An antibody Fv against a thioredoxin domain-containing protein

How can a binder cover oily side chains without stranding the charges beside them? That is the problem at this site on a thioredoxin domain-containing protein from Microbacterium chengjingii, where a helix, a strand and a connecting loop mix nonpolar residues with arginines and acids.

Target, possibly one domain of the protein: MKLVLYTSAFCAPCAAARRAVADVQNLVPWVTSIERDVVAHETHAEADGISSTPTLLILSPSGREVFRAEGAPRTDQLLTAVALHRDAA

Starting Fv: VH: QVHLVQSGAEVKEPGSSVTVSCKASGGTFSRSIFSWVRQAPGQGLEWMGGILPAFGSATSAQRFQGRVTFTADESTTTVYMDLSSLRSDDTAVYYCAREAVYYDRSRGFRLQSYIDSWGQGTLVTVSS VL: EIVMTQSPATLSLSSGERATLSCRASRSDINNVAWYQQKPGQAPRLLIYDISKRATGFSARFAGSGSGTEFTLTISSLQSEDSAIYYCQQDYYGPPLTFGQGTKVEIK

In silico complex, binder last:
């Protein structure tokens, strides 16, 4: 399972989203994550249909998007979504 | 429908510890967020922290850090709050609560949560 | 931390009147607002979630609304069983969750 966090400069909730993703990585060893600045990764952001920051994607091991969240969820809310999609292919 | 049953009232000495248990029935225990909220006599509601049993993930409000521990036992579907170094201003009713995580694609892709079930409360009295 | 400020502290009305309870957030980017009803000697009970969605078991007399920093609970025709303390609550990113200080609704 891979988490992709889309961020931008001057984005107050992005700091909270980074903390939540970091917490999930520390608690869940089988989860990896990357962060993409939407300006630096404009083509990826457009292809993924990113319309606001922060936006978090959950990808299955095959790279399929199984979940997305806009805004900055709490660590426990994000872990609930991770648990729900744990077995996705 | 989640139903929450808490342990009975306790009278404690200052400097001691208390453990309040909360047995959950119904719903999915391991993927539910359980929160603890206290209410001092005649006062409002104060969030203390919570736990997600699936990962043993616990968070405490900053004012309780170092004094409160949240644990879960999946085999008994029970969550616990342990509050140490009790003071007289810890006298309150302690509620366990279950947070439902809500997701509505029609309102954008936002994770939200709200408390949909409350335990009956446990009065903890710390003698002066 | 987000501060939720409720007003008024006490709302004393006659049966059948419309009650309006206000909740103001210290920030405009609130993720969710819920409302809880608490009667004396009882645990709180979920009344409104997701700003305006009514919980099971509450009459259509209860309505939630709001956006930005301003949120409102309305009771369209106050009944005696509606005497309680009402709390608003936010669940915006990062701990802690915060409750307003409550509005007491009482019947004259």
């Amino acid at each position: 399972m891979k988490l992709v966090l889309y961020t931008s400069a001057f984005c107050a909730p992005c700091a909270a989203a980074r903390r939540a993703v970091a917490d999930v990585q520390n608690l869940v060893p089988w989860v990896t994550s990357i962060e993409r600045d939407v300006v630096a990764h404009e083509t990826h952001a457009e292809a993924d249909g990113i319309s606001s920051t922060p936006t978090l994607l959950i990808l299955s091991p095959s790279g399929r998007e199984v979940f997305r969240a806009e805004g900055a969820p709490r660590t426990d809310q994000l872990l609930t979504a991770v648990a729900l999609h744990r077995d996705a292919a | 429908q989640v139903h929450l049953v808490q342990s009975g009232a306790e009278v404690k000495e200052p400097g001691s510890s208390v453990t309040v248990s909360c047995k959950a029935s119904g719903g999915t225990f391991s993927r539910s967020i359980f929160s603890w909220v206290r209410q001092a006599p005649g006062q409002g509601l104060e969030w203390m922290g919570g736990i997600l049993p699936a990962f043993g993930s616990a968070t405490s409000a900053q004012r309780f850090q170092g004094r409160v521990t949240f644990t879960a036992d999946e085999s008994t579907t029970t969550v616990y709050m342990d509050l140490s170094s009790l003071r007289s201003d810890d006298t309150a009713v302690y509620y366990c609560a279950r947070e439902a995580v809500y997701y509505d694609r029609s309102r954008g892709f936002r994770l939200q949560s709200y408390i949909d079930s409350w335990g009956q409360g446990t009065l903890v009295t710390v003698s002066s | 931390e987000i501060v939720m400020t409720q007003s008024p502290a006490t709302l004393s009305l006659s049966s059948g009147e419309r009650a309006t309870l206000s909740c103001r957030a210290s920030r405009s980017d609130i993720n969710n607002v819920a409302w809880y009803q608490q009667k004396p000697g009882q645990a709180p009970r979920l009344l409104i979630y997701d700003i305006s969605k009514r919980a099971t078991g509450f009459s259509a007399r209860f309505a939630g609304s709001g956006s930005g920093t301003e949120f409102t609970l309305t009771i369209s025709s106050l009944q005696s069983e509606d005497s309680a303390i009402y709390y608003c609550q936010q669940d915006y990113y990062g701990p802690p969750l915060t409750f307003g200080q409550g509005t007491k609704v009482e019947i004259k």

All structures and outcomes here are computed: a prediction, with no experiment behind it, decides how each design fares. HC and LC are the binder's heavy and light chains, and numbering is sequential along each chain. Each round mutates the running best, initially the starting Fv, and is compared with it.

Q: What does HC F55Y in CDR-H2 do together with LC L97F in CDR-L3?

A: The pair comes out behind in the prediction. HC F55 lies against target V28, L79 and A83, but the Fv now docks differently, with Y55 on target F67 and A69. LC 97 loses its contact with target R74. A hydroxyl may suit the original nonpolar patch poorly, though either mutation could be responsible.

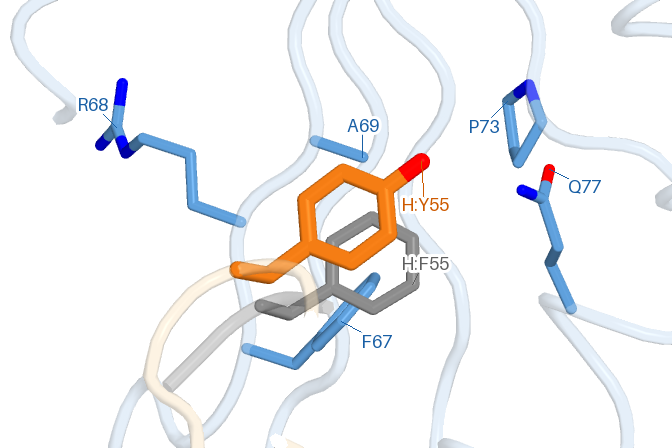
HC F55Y near target F67 and A69, with the old binder laid onto the new pose, the old side chain gray, the new one orange and target residues blue. The close-ups each come from a single predicted structure, whose polar contacts are dashed; some don't hold up in repeat predictions, and the text doesn't count them.

Q: How does HC S57G/V101L, in CDR-H2 and CDR-H3, compare?

A: Computed binding drops sharply. Beforehand, HC S57 grazes target L27 and L79, and HC V101 rests on target T80; afterward there is no reliable pose to inspect. Glycine may loosen its loop, or the longer leucine may crowd the helix.

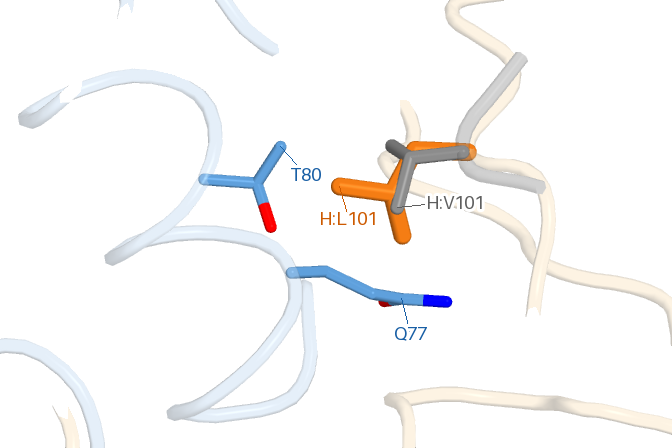
HC V101L laid onto the earlier pose, near target Q77 and T80.

Q: What follows from LC Y93I alone, in CDR-L3?

A: It falls far behind in the prediction. The tyrosine spans target P13, A16 and A72, while the mutant cannot be placed with confidence. Isoleucine probably lacks the reach and flat face to cover these small residues together.

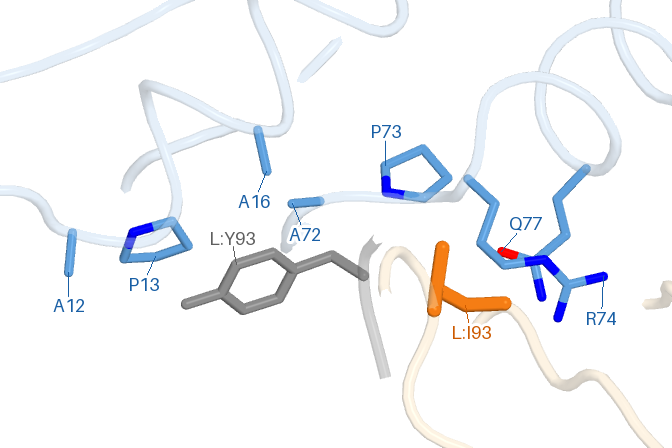
LC Y93I laid onto the earlier pose, near target P13, A16 and A72.

Q: What is the effect of HC S57T/L111F, in CDR-H2 and CDR-H3?

A: Computed binding goes up, and this becomes the running best. HC F111 keeps leucine's contacts with target F67, A69, P73 and Q77 and extends to L78 and A81. HC T57, with its extra methyl, settles onto target L27 and L79. LC P96 also meets target R74, although HC V101, Y103 and S113 lose their respective links to target T80, R68 and R74. Fuller nonpolar packing plausibly explains the gain, with the credit shared.

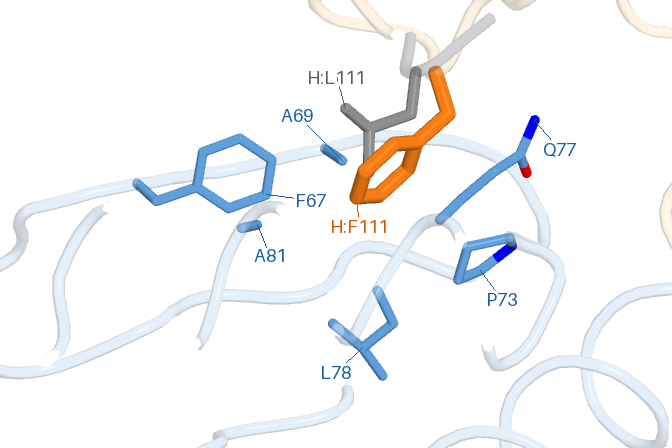
HC L111F among target F67, A69, P73, Q77, L78 and A81.

Q: And HC F111Y, at that same CDR-H3 position?

A: Predicted binding goes down steeply. Phenylalanine sits in a largely nonpolar pocket between the target's strand and helix, and tyrosine yields no trustworthy pose. Only a hydroxyl differs, suggesting that the pocket has no room or hydrogen-bond partner for it.

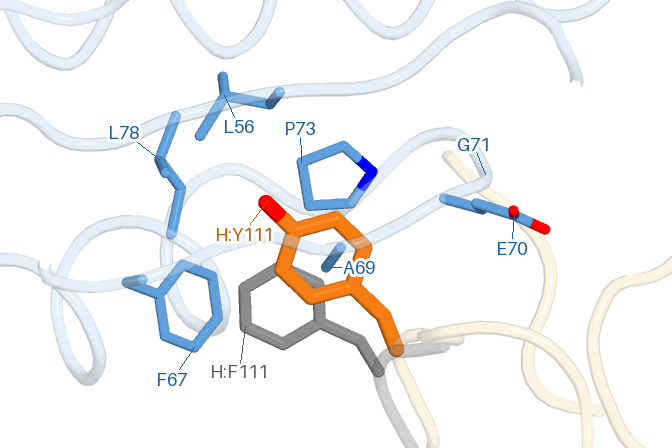
HC F111Y with target L56, F67, A69, P73 and L78.

Q: How does LC Y92E/L97Q, both in CDR-L3, fare?

A: It trails in the prediction. LC Q97 moves closer against target R74, but E92 forms no salt bridge there, merely trading tyrosine's light touch on R74 for one on target A72. LC D91 loses its hydrogen bond to target Q77, and LC Y93 leaves target P13 and A16. These losses may outweigh the heavy chain's gains at target R74, T80 and V82.

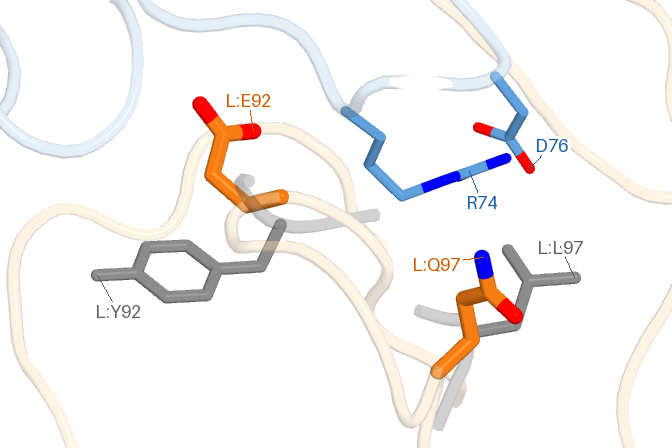
LC Y92E/L97Q near target R74 and D76.

Q: What happens with HC F55I/G108N, in CDR-H2 and CDR-H3?

A: Computed binding falls a long way. HC I55 only brushes target L79, where the ring also covered V28 and A83. HC N108 gains contact with target R68 and a hydrogen bond to E70, but HC F111 loses target A81 and HC S113 its bond to Q77. An added polar bond apparently cannot offset the lost packing, though replacing a flexible glycine may carry its own cost.

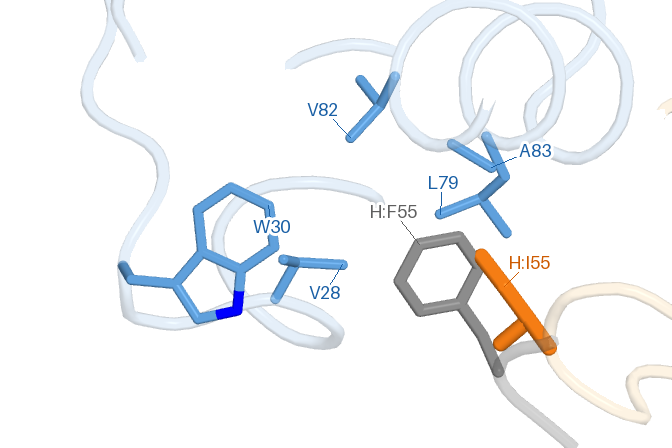
HC F55I beside target V28, L79 and A83.

Q: What about HC F111Y in CDR-H3 with LC Y93R in CDR-L3?

A: The prediction puts it far behind. With no dependable pose, neither the pocket contacts of HC 111 nor those of LC 93 with target P13, A16 and A72 can be followed. HC F111Y does this by itself, so little is learned about the arginine.

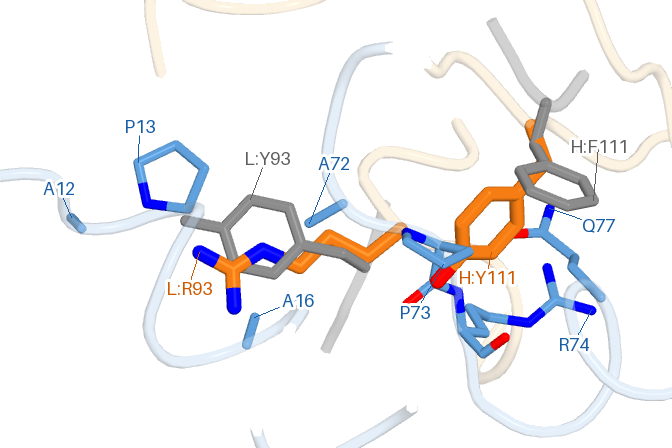
HC F111Y and LC Y93R laid onto the earlier pose, with target P13, A16, A72 and P73.

Q: At those positions, how do HC F111L and LC Y93I compare?

A: Computed binding goes down. HC L111 no longer reaches target L78 and A81, and LC I93 keeps target A72 but loses P13 and A16. HC Y103 regains a hydrogen bond to the backbone of target R68. Unlike in round 3, isoleucine allows a pose, which supports the idea that it simply covers less surface than the ring.

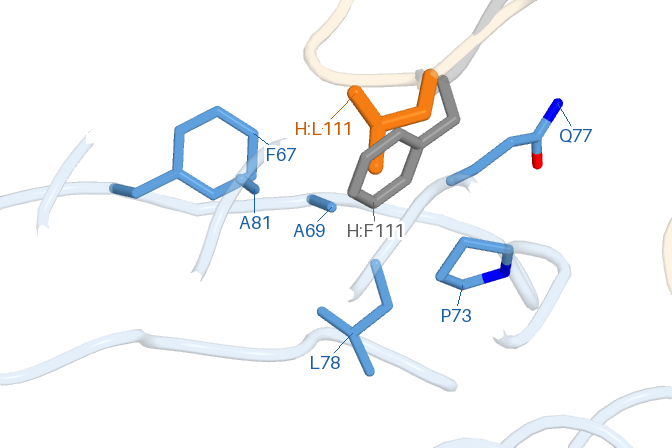
HC F111L with target F67, P73, L78 and A81.

Q: What comes of HC F55Y in CDR-H2 with LC P96L in CDR-L3?

A: It ends up well behind in the prediction, without a credible pose. The mutations alter the ring on target V28, L79 and A83 and the proline against target R74. The hydroxyl is again a suspect, but removing proline could also relax the loop's shape.

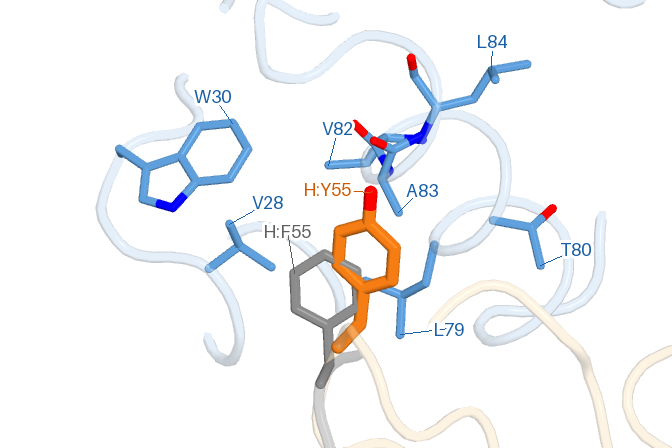
HC F55Y laid onto the earlier pose, near target V28, L79 and A83.

Q: What does LC P95E do in CDR-L3?

A: Computed binding is about level, so the running best stands. LC P95 has no lasting contact, and glutamate only skims target R74. LC G94 gains a backbone hydrogen bond with target A72, while LC Y93 loses target A16 and LC P96 loses R74. These changes may roughly cancel.

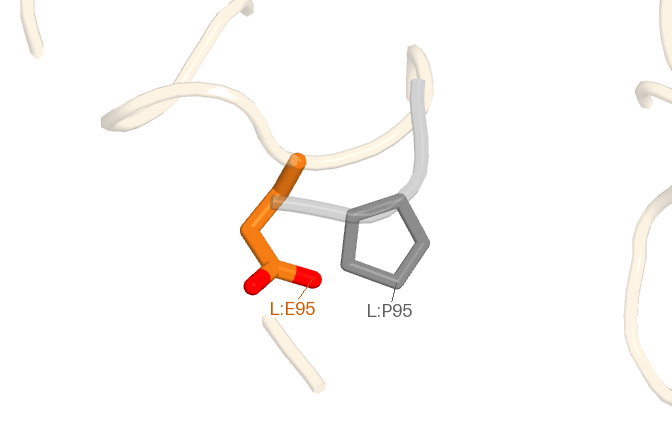
LC P95E, with no target residue close enough to be drawn.

Q: How does LC Y92S/L97R, in CDR-L3, perform?

A: Predicted binding plunges. Both original residues lightly touch target R74, and the mutant has no convincing pose. A new arginine could repel R74, while serine could remove bulk that supports the loop.

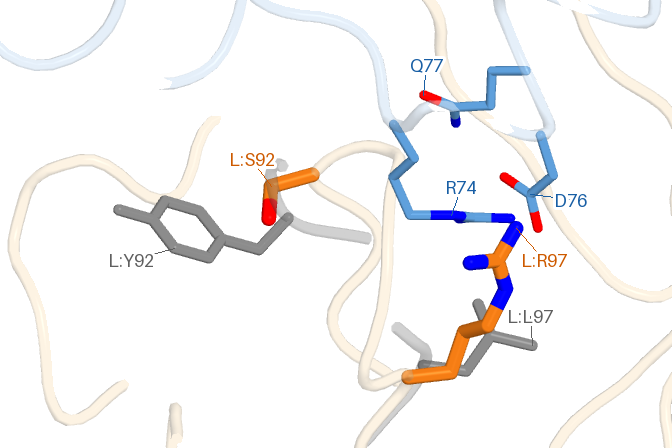
LC Y92S/L97R laid onto the earlier pose, near target R74, D76 and Q77.

Q: What is the result of HC L52I/R110N, in CDR-H2 and CDR-H3?

A: It comes out behind in the prediction. The pose shifts: HC 52 goes from lying against target L79 and T80 to grazing T80 and A83, and HC 110 trades a faint contact with target E70 for one with Q77. New contacts form at target W30, R86 and D87, while others at L27, D76 and A83 go. Isoleucine's earlier branch point may fit the helix less well, or arginine's charge may help near E70.

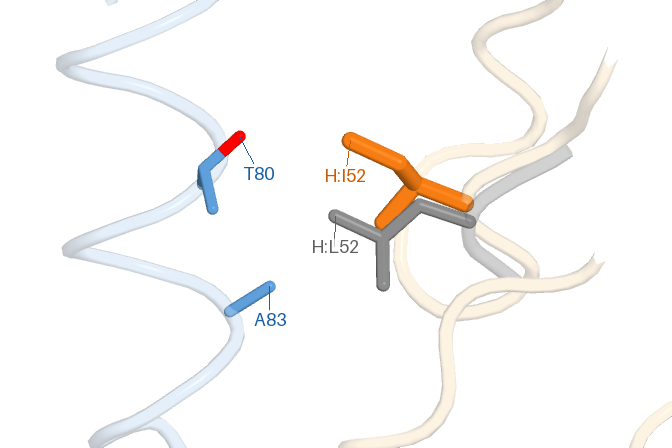
HC L52I near target T80 and A83, with the old binder laid onto the new pose.

Q: What happens with LC D91L alone, in CDR-L3?

A: It comes out ahead in the prediction and becomes the running best. Aspartate's salt bridge to target R74 and hydrogen bond to Q77 give way to a bond from leucine's backbone to R74. HC F55, HC V101 and LC L97 gain packing on target V82, T80 and R74 respectively, while LC Y93 loses P13 and A72 and LC P96 loses R74. The contacts do not clearly explain the gain. Perhaps the short aspartate is placed too awkwardly to repay the cost of shedding water.

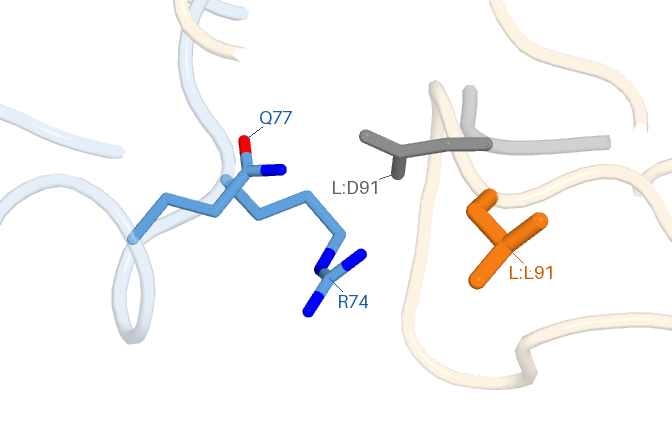
LC D91L beside target R74 and Q77.

Q: How does HC S113D in CDR-H3 fare with LC L97Y in CDR-L3?

A: Computed binding is much lower, and no pose is reliable. HC S113 hydrogen-bonds to target Q77, and LC L97 lies against target R74. Despite that nearby positive charge, an acid may be hard to bury here, or the tyrosine may be too bulky.

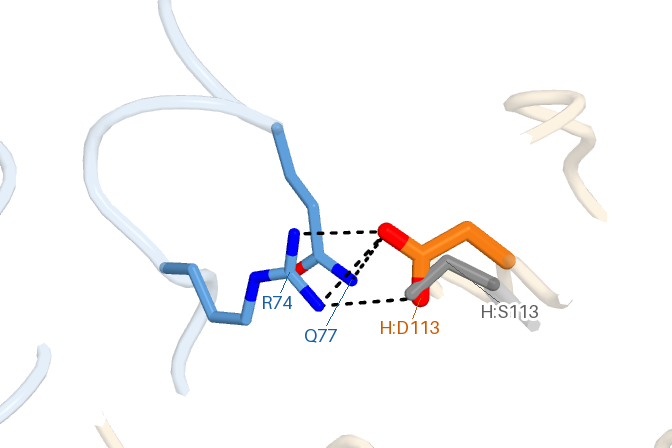
HC S113D with target R74 and Q77.

Q: What follows from HC F111L in CDR-H3 with LC L97I in CDR-L3?

A: The design lands far behind in the prediction. In a shifted pose, HC 111 leaves its pocket for target L79, V82 and A83. LC 97 loses target R74, HC R31 loses A83 and HC T57 loses L79. Leucine occupies the pocket in earlier designs, so it may be a weaker anchor that slips when other changes accompany it.

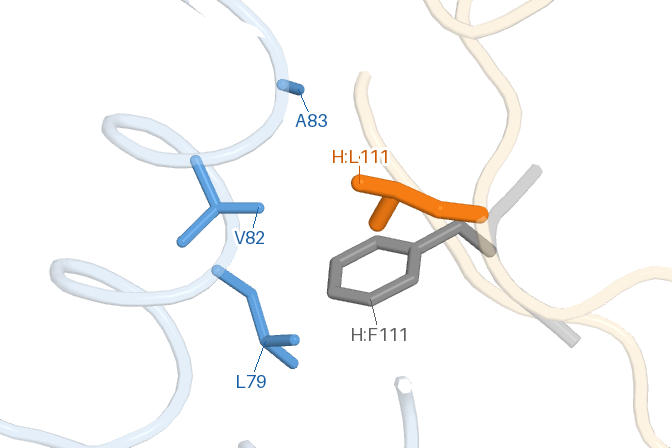
HC F111L near target L79, V82 and A83, with the old binder laid onto the new pose.

Q: What is the effect of HC R107H/F109Y, both in CDR-H3?

A: The prediction is essentially unchanged, and the pair is not kept. Neither residue at HC 107 holds a consistent contact. HC 109 exchanges a backbone hydrogen bond with target E70 for light contact with R68, A69 and E70. This part of the loop may be exposed enough to tolerate a hydroxyl.

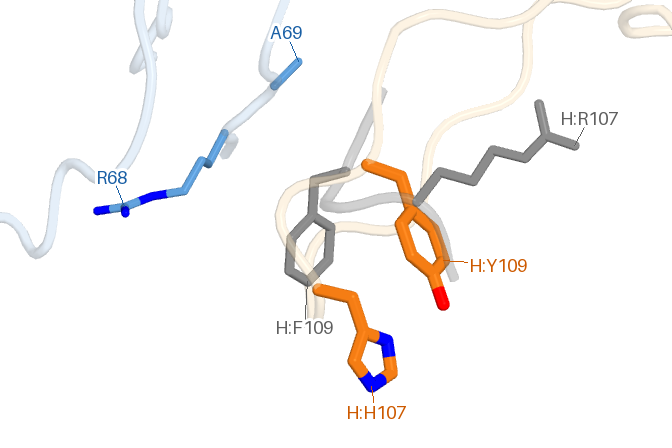
HC R107H/F109Y near target R68 and A69.

Q: How does HC Y103H in CDR-H3 compare when joined by LC L91E in CDR-L3?

A: Computed binding rises, making this the running best. LC E91 lies against target R74, forms a salt bridge with it and hydrogen-bonds to target Q77. HC H103 gives up target F67, which HC Y102 takes over. HC I33 and L52 gain target Q77 and D76 respectively, and HC E99 no longer sits close to the like charge of D76, though contacts with target L27 and V82 are lost. Glutamate's extra methylene may combine leucine's bulk with a better-placed charge, but the histidine could also contribute.

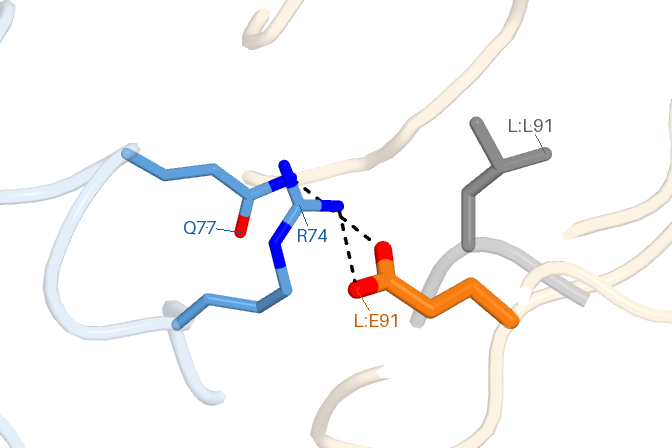
LC L91E beside target R74 and Q77.

The best design overall carries HC S57T/Y103H/L111F and LC D91E. It has a confidently modelled interface and comes out far ahead of the start in the prediction.

Final Fv: VH: QVHLVQSGAEVKEPGSSVTVSCKASGGTFSRSIFSWVRQAPGQGLEWMGGILPAFGTATSAQRFQGRVTFTADESTTTVYMDLSSLRSDDTAVYYCAREAVYHDRSRGFRFQSYIDSWGQGTLVTVSS VL: EIVMTQSPATLSLSSGERATLSCRASRSDINNVAWYQQKPGQAPRLLIYDISKRATGFSARFAGSGSGTEFTLTISSLQSEDSAIYYCQQEYYGPPLTFGQGTKVEIK

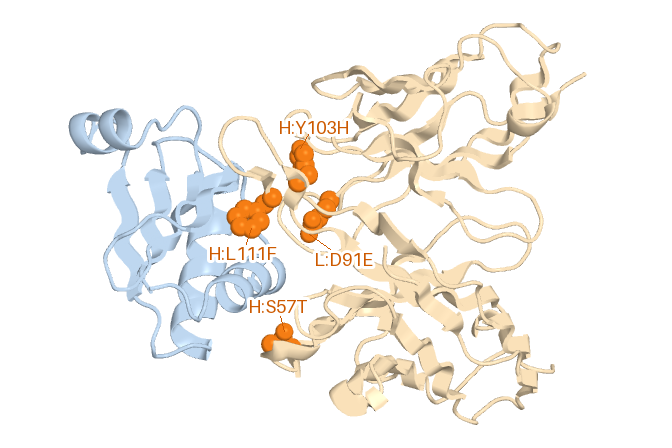
The final complex, with the target pale blue, the binder pale orange and side chains that differ from the start as orange spheres.

The predictions favor nonpolar anchors with a few well-placed polar partners. HC 111 suits phenylalanine, filling the pocket of target L56, F67, A69, P73, Q77 and L78, while its backbone and that of HC F109 pair with the target strand. LC 93 suits a broad ring across target P13, A16 and A72. Along the helix, the favored design keeps HC F55 on target L79, A83 and nearby V28, flanked by HC L52 and T57.

Target R74 is met by the acids HC E99 and LC E91 and by the small, polar HC S113, while HC R110 pairs with target E70. At LC 91, reach may matter more than charge alone, since leucine also beats aspartate in the prediction.

The predictions argue most directly against tyrosine at HC 111 and isoleucine at LC 93. They also discourage replacing HC F55 or LC L97, though those changes always come with a second mutation. An added charge or hydrogen bond is not expected to help if it costs the packing around it.